# Mutating a nanobody against a Bacillota plasmid stabilisation system protein

The target was a plasmid stabilisation system protein from Bacillota: MRYNIKYEKNCLKYLKKLDKNTQLRIIKSINQLPFGDVKKLHGNMEDYRLRVGKYRIIFSKDEKNLIINIIQIASRGEVYSKL

The starting nanobody, numbered sequentially rather than by an antibody scheme: QLQLVETGGGLVKPGGSLRLSCVVSGFDLEIYMMAWVRQAPGKELEWVSTILGGIGLAYYEDSVRGRFTISTDNAKNTLYLQMSSLKPEDTAVYYCARAPNYFRKNVDWFDPWGQGTQVTVSS

Co-folded model of the target and the binder:
Amino acid sequence: MRYNIKYEKNCLKYLKKLDKNTQLRIIKSINQLPFGDVKKLHGNMEDYRLRVGKYRIIFSKDEKNLIINIIQIASRGEVYSKL
Amino acid sequence: QLQLVETGGGLVKPGGSLRLSCVVSGFDLEIYMMAWVRQAPGKELEWVSTILGGIGLAYYEDSVRGRFTISTDNAKNTLYLQMSSLKPEDTAVYYCARAPNYFRKNVDWFDPWGQGTQVTVSS
């Protein structure tokens, strides 16, 4: 079963600041979702975290519409936000 | 409803140029991967190019690299393919489609699709 991946605009702004090789590394790992170094987050039953090196990607899964929504991208030591 | 409408196809001589447009309604193309795919007569669907419009990150099938440019106008929710140095082997129906991820080869999971626009490169 194949998910369509969409990016919240804050994630696009974050990615745009990164160098191209780092962009590609993160995007390749996102494209493997829902597989990878994934954990479910506490306090929000729909949110998950994907780890890519020092980066953490917060995402949700919409199983009904087969959409993975990329909510936030941050590096270790940056502040996470919850929905 | 989701709708993709291609325009800009036509007959052009070898070495010529065309610009294809794909107007998207029903979703914001900026936040998804968008692609061009073509089908030459008697051939399978062939992925041409993909872009993540929100960051302008694009890549191309080897045979079109340097000749074709994929782009978006996010304000108009429109995808483009600028084709130059056209060859007879570029003759095909060209489709725009939304790609589920950054997979360059597997068009089977692209959804939705446009109706296609014919490009014919002939003397």

Every structure and every effect on binding here came from a computational prediction, and none was measured.

## L52V and R98Q

The first candidate changed the binder at two sites, L52V and R98Q, and the predicted outcome was a large decline. In CDR2, L52 had rested against target Y7 and L12, while R98 in CDR3 only grazed target N4. The variant could not be placed reliably on the target. Valine may have been too short to reach the hydrophobic patch, but neither mutation was tested alone.

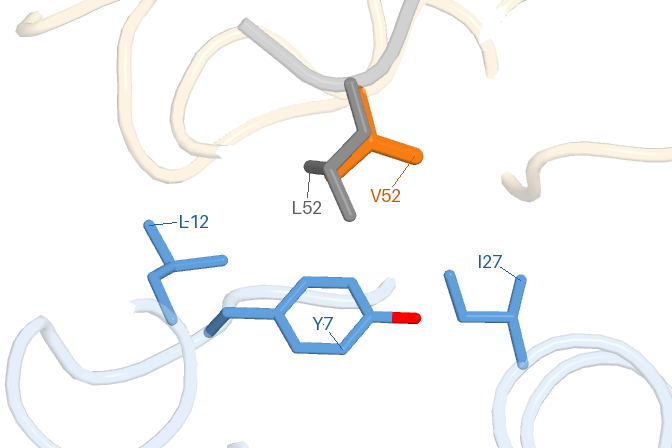
L52V beside target Y7, L12 and I27, with the old side chain gray, the new one orange and target residues blue. These views use one predicted model apiece and draw its polar contacts as dashes; the text goes by what most predictions agree on, which may be fewer bonds.

## Y32H

By the model's reckoning, Y32H was a weaker binder than the baseline, still the starting design. This CDR1 tyrosine had lain against target I5 and K6. Histidine gave no trustworthy complex, perhaps because its smaller, more polar ring covered that strand less well.

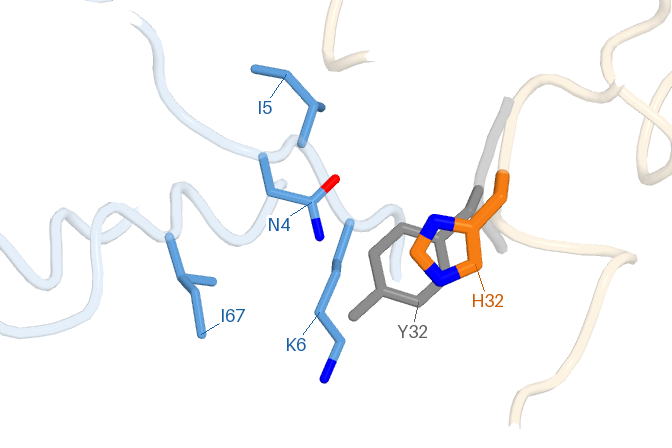
Y32H with target N4, I5, K6 and I67.

## G54R

With G54R, binding was expected to fall sharply. G54 in CDR2 had sat just within reach of target L12 and K16, and the variant's position was uncertain. A long, positive side chain may have been hard to accommodate near the target's lysines, or the loop may have needed glycine's backbone freedom.

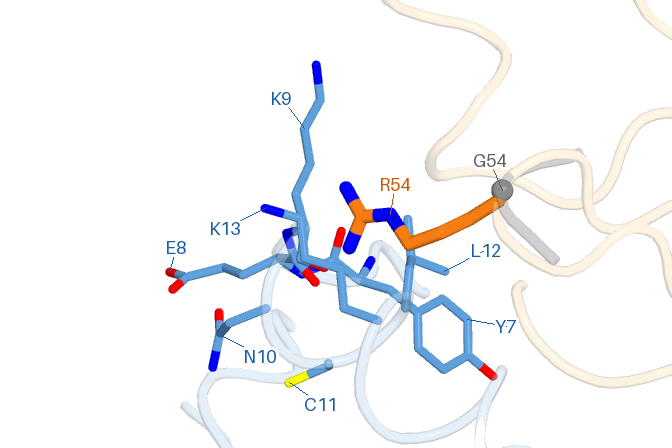
G54R laid onto the earlier design's pose, beside target Y7 through K13.

## N101P

N101P yielded a binder predicted to grip less firmly than the baseline. N101 in CDR3 had leaned on target N31. No dependable pose emerged, but proline removes both the side-chain amide and the backbone NH and restricts the loop, any of which could have mattered.

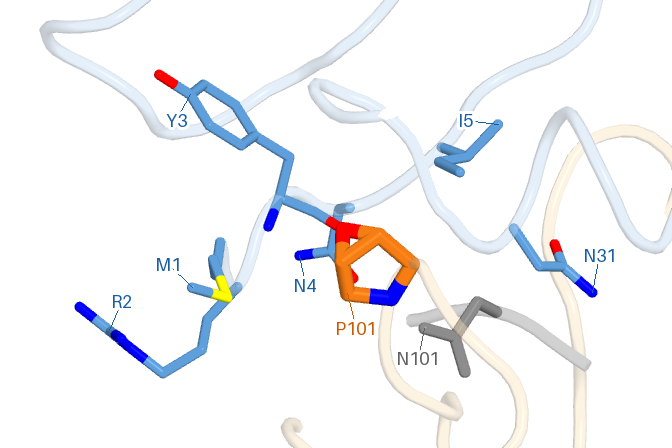
N101P with target M1 through I5 and N31.

## L52W

The binder received L52W alone, and modelled binding declined steeply. Leucine had fitted against target Y7 and L12, whereas the tryptophan variant found no convincing placement. Both residues are hydrophobic, so size and shape were the likelier problem.

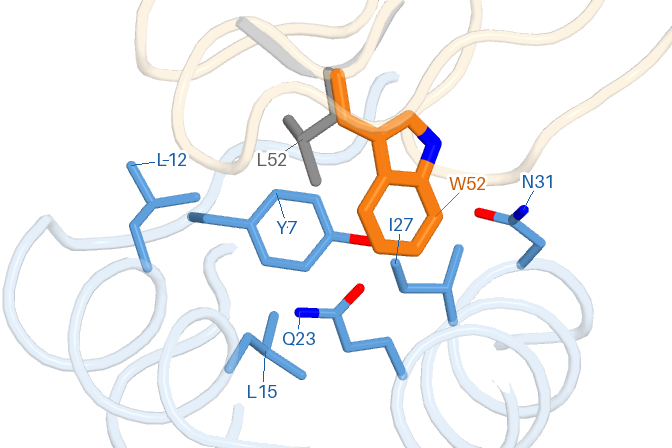
L52W laid onto the earlier design's pose, among target Y7, L12, L15, Q23, I27 and N31.

## Y32Q

The model rated Y32Q a much weaker binder than the baseline. The ring that had met target I5 and K6 was gone, and the complex became uncertain. Glutamine fared worse than histidine, suggesting that a flat aromatic surface mattered more here than hydrogen bonding.

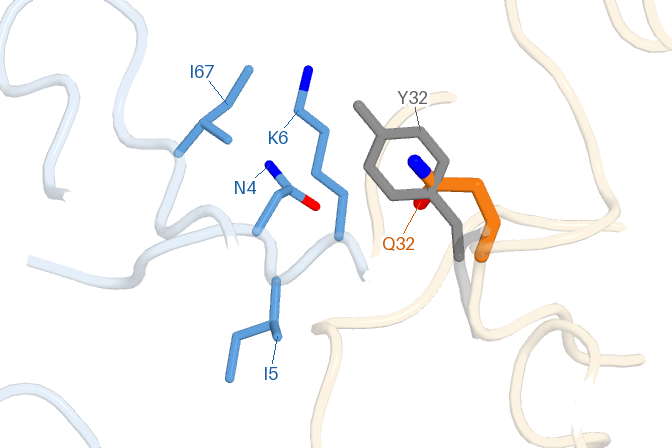
Y32Q laid onto the earlier design's pose, near target N4, I5, K6 and I67.

## Y102L

With Y102L, binding was expected to increase, and this candidate became the baseline. In CDR3, Y102 had pressed against target I27, whereas L102 used its backbone to hydrogen bond with target N31. Binder M33, I55 and F103 also gained contacts with target I5, Q23 and N31, respectively. The smaller side chain probably let the loops settle closer.

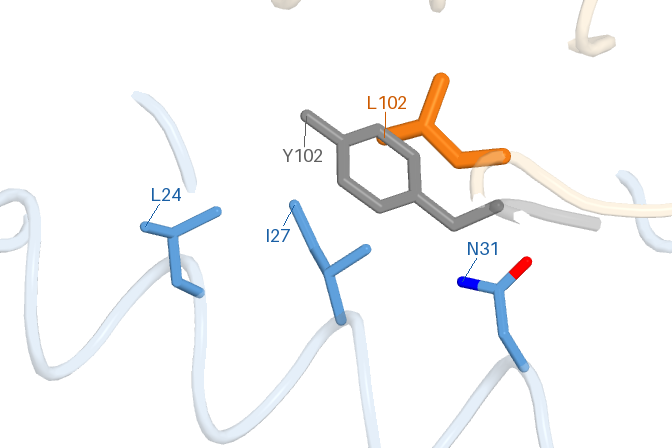
Y102L with target L24, I27 and N31.

## Y32F and Y59W

Y32F with Y59W yielded a binder predicted to grip about as firmly as the baseline, and the pair was not kept. Binder Y32 had touched target K6, and F32 reached N4 and I5 as well. Position 59 in CDR2 only brushed target L24 with either ring. Binder R98 gained contact with target N4, but the recently added contacts of binder M33, I55 and F103 disappeared. The Y32 hydroxyl looked dispensable, although the mutations could have offset each other.

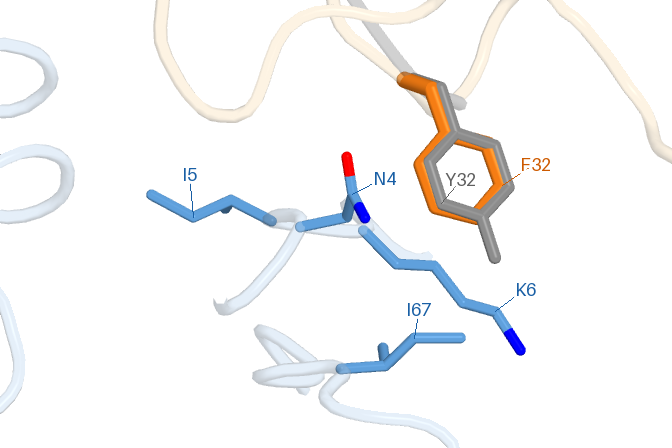
Y32F with target N4, I5, K6 and I67.

## Y32A

The binder was trimmed by Y32A, and the computed result was a large decline. Tyrosine had rested on target K6, and with alanine the model could not settle on a complex. A methyl group presumably left too little surface to replace the ring.

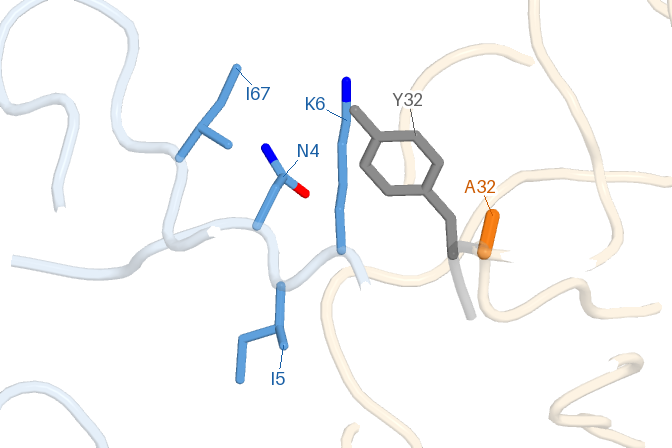
Y32A beside target N4, I5, K6 and I67.

## P100F and F103W

By the model's reckoning, P100F with F103W was a far stronger binder, and both CDR3 mutations entered the baseline. F100 kept proline's backbone-to-backbone hydrogen bond with target I5 and added packing against target R2 and N4. W103 met target I27, K28 and N31, as phenylalanine had.

Elsewhere, binder N101 gained a hydrogen bond to the backbone of target N31, and binder Y32 and L57 reached target N4 and I27, respectively. Binder I31 lost touch with target K6. The contacts pointed toward F100, but this candidate alone could not separate the mutations.

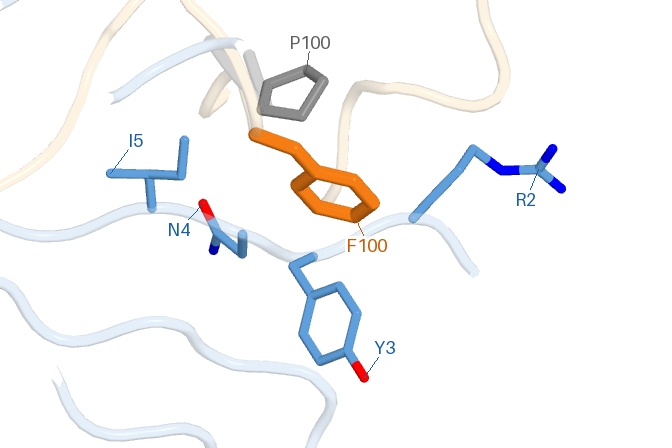
P100F with target R2, Y3, N4 and I5.

## W103F

Once W103F restored the original phenylalanine, binding was expected to increase, and the reversion was carried forward. Either ring lay against target I27, K28 and N31, so the contacts did not explain the gain. This candidate differed from the Y102L design only by P100F, however, which assigned the earlier large improvement to F100.

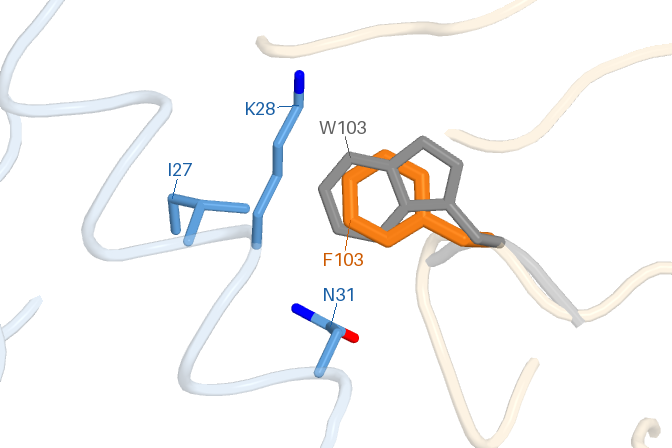
W103F with target I27, K28 and N31.

## N101D

N101D yielded a binder predicted to grip far less firmly. Aspartate still touched target N31 but lost the hydrogen bond to its backbone. Binder I31 and Y32 gained contacts along the target strand, while binder M33 lost target Y7 and binder I55 lost target Q23 and I27. Asparagine's amide can donate a hydrogen bond to a backbone carbonyl, which neither aspartate nor the earlier proline can do. That, along with a partly buried charge, may explain this loss.

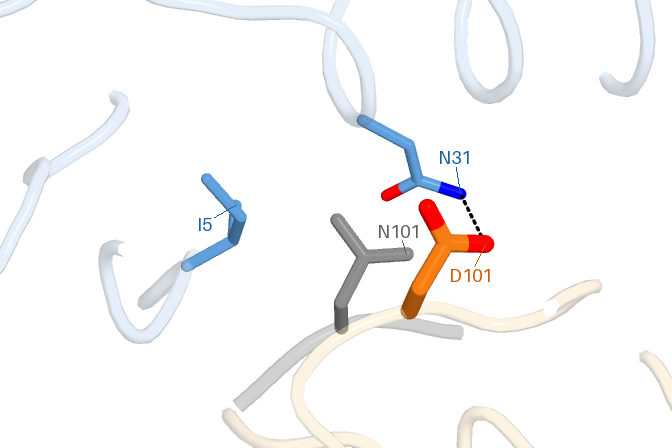
N101D with target I5 and N31.

## G54I

G54I was introduced into the binder, and predicted binding dropped heavily. Isoleucine made real contact with target L12, which glycine had only skimmed. Its neighbour I55, however, gained target L15 while losing K16, Q23 and I27. Since a charged and a hydrophobic replacement both fared badly, the loop probably needed glycine's small size or flexibility.

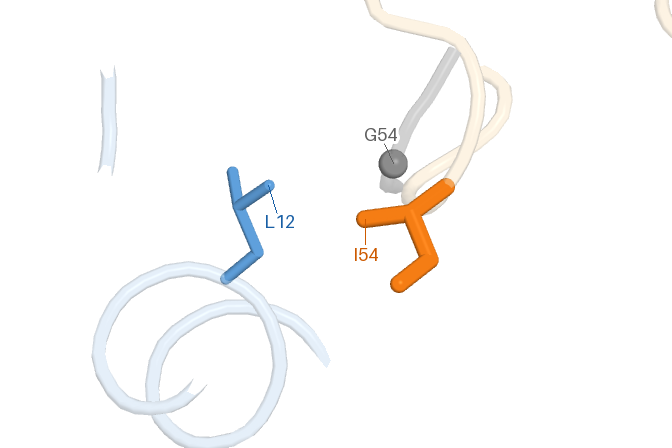
G54I beside target L12.

## M33L

The model judged M33L a far weaker binder than the baseline. In CDR1, methionine had nestled against target I5 and Y7, whereas leucine scarcely reached target Y7 and N31. Binder D108 gained a salt bridge with target R2, but binder I55 and F103 lost target Q23 and I27, respectively. Branched leucine apparently could not follow the path of the longer, more flexible methionine.

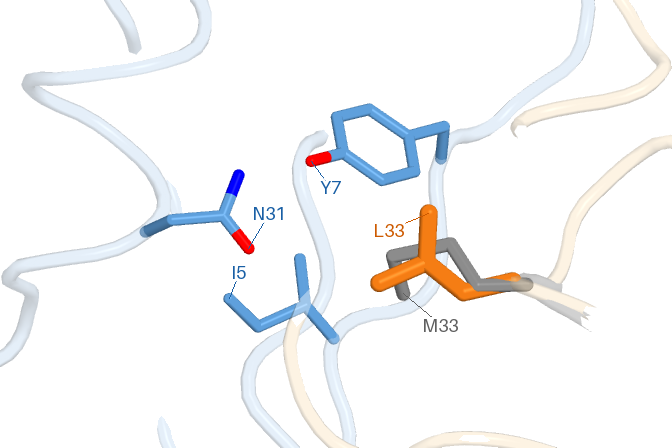
M33L with target I5, Y7 and N31.

## I55Y and R98N

With I55Y and R98N together, binding was expected to decrease greatly. In CDR2, I55 had spanned target L12, K16, Q23 and I27. Y55 instead lay against target K9, L12 and K13, with a backbone hydrogen bond to K16. Binder N98 hydrogen bonded to target N4, which arginine had hardly reached.

Binder L57 and Y59 made new contacts too, but the salt bridge from binder D28 to target K9 vanished, as did some packing by binder I31 and M33. The nanobody seemed to have shifted into a poorer fit, though neither mutation could be blamed alone.

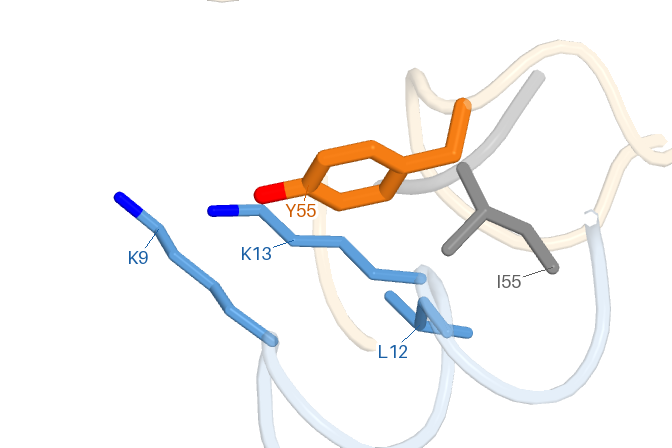
I55Y with the old binder laid onto the new pose, near target K9, L12 and K13.

## F100N

F100N yielded a binder with a far looser predicted grip. Phenylalanine had covered target N4 and made the backbone hydrogen bond to target I5. Asparagine kept neither interaction, only skirting target Y3, N4, I5 and N31. Proline had also supported that bond, so a nonpolar ring here may have helped hold the backbone in place.

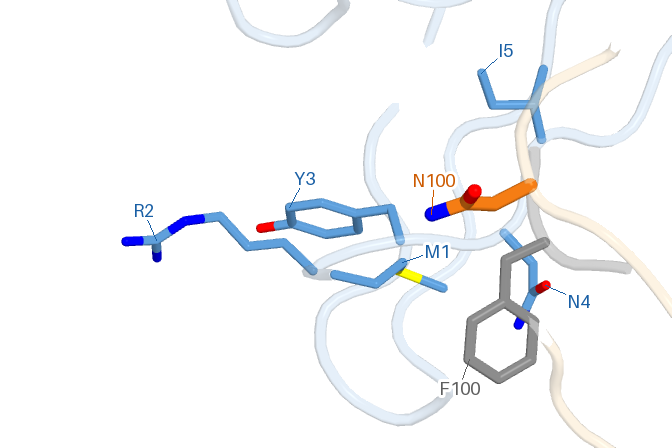
F100N with target M1 through I5.

## Y32V and R98Y

The binder took Y32V and R98Y, and the modelled outcome was a large decline. Y32 had lain against target N4 and K6, while valine made only glancing contact with I5 and K6. Binder Y98 both touched and hydrogen bonded to target N4, but binder M33 lost target I5 and Y7. The result matched the other losses of the ring at position 32, although R98Y may have contributed.

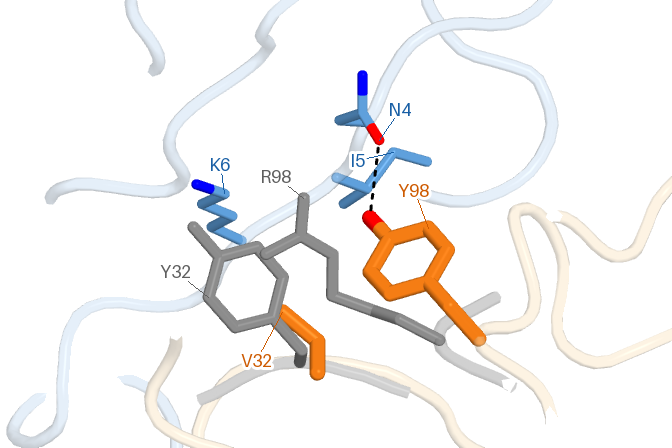
Y32V and R98Y with target N4, I5 and K6.

## The resulting design and what the target wanted

The best design was the W103F candidate, which differed from the start by P100F and Y102L. It was predicted to bind far better than the start, with a confidently modelled interface.

Its sequence: QLQLVETGGGLVKPGGSLRLSCVVSGFDLEIYMMAWVRQAPGKELEWVSTILGGIGLAYYEDSVRGRFTISTDNAKNTLYLQMSSLKPEDTAVYYCARAFNLFRKNVDWFDPWGQGTQVTVSS

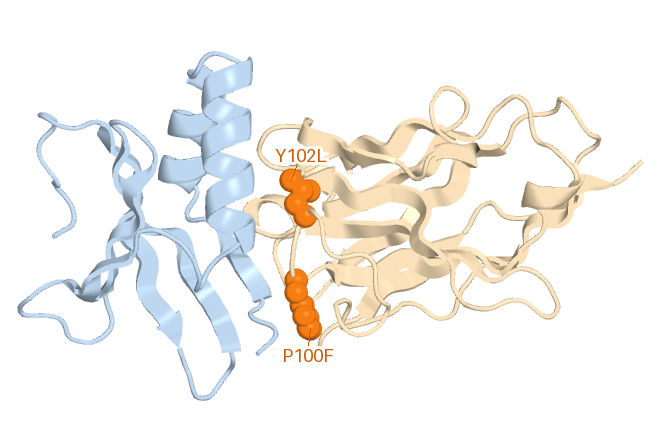
The whole final complex, with the target pale blue, the binder pale orange and the side chains changed by P100F and Y102L as orange spheres.

The predictions favored a binder that paired with the target's strand, through backbone hydrogen bonds from binder I31 to target Y7 and from binder F100 to target I5. Around those bonds, they favored phenylalanine at binder position 100, a tyrosine or probably a phenylalanine at 32, and methionine at 33.

Against the target's helices, the preferred binder presented hydrophobic L52, I55 and L57, with glycine at 54. Near target N31, it had a hydrogen-bonding asparagine at 101, leucine rather than tyrosine at 102, and phenylalanine rather than tryptophan at 103. Binder D28 and E30 formed salt bridges with target K9, and binder D108 and W109 met target R2, although these positions were never varied.

The predictions argued against removing the binder's ring at 32, adding bulk at 52 or 54, and placing leucine at 33, asparagine at 100, or aspartate or proline at 101. A new contact at the mutated site was a poor guide on its own, since several candidates gained one while neighbouring residues lost theirs.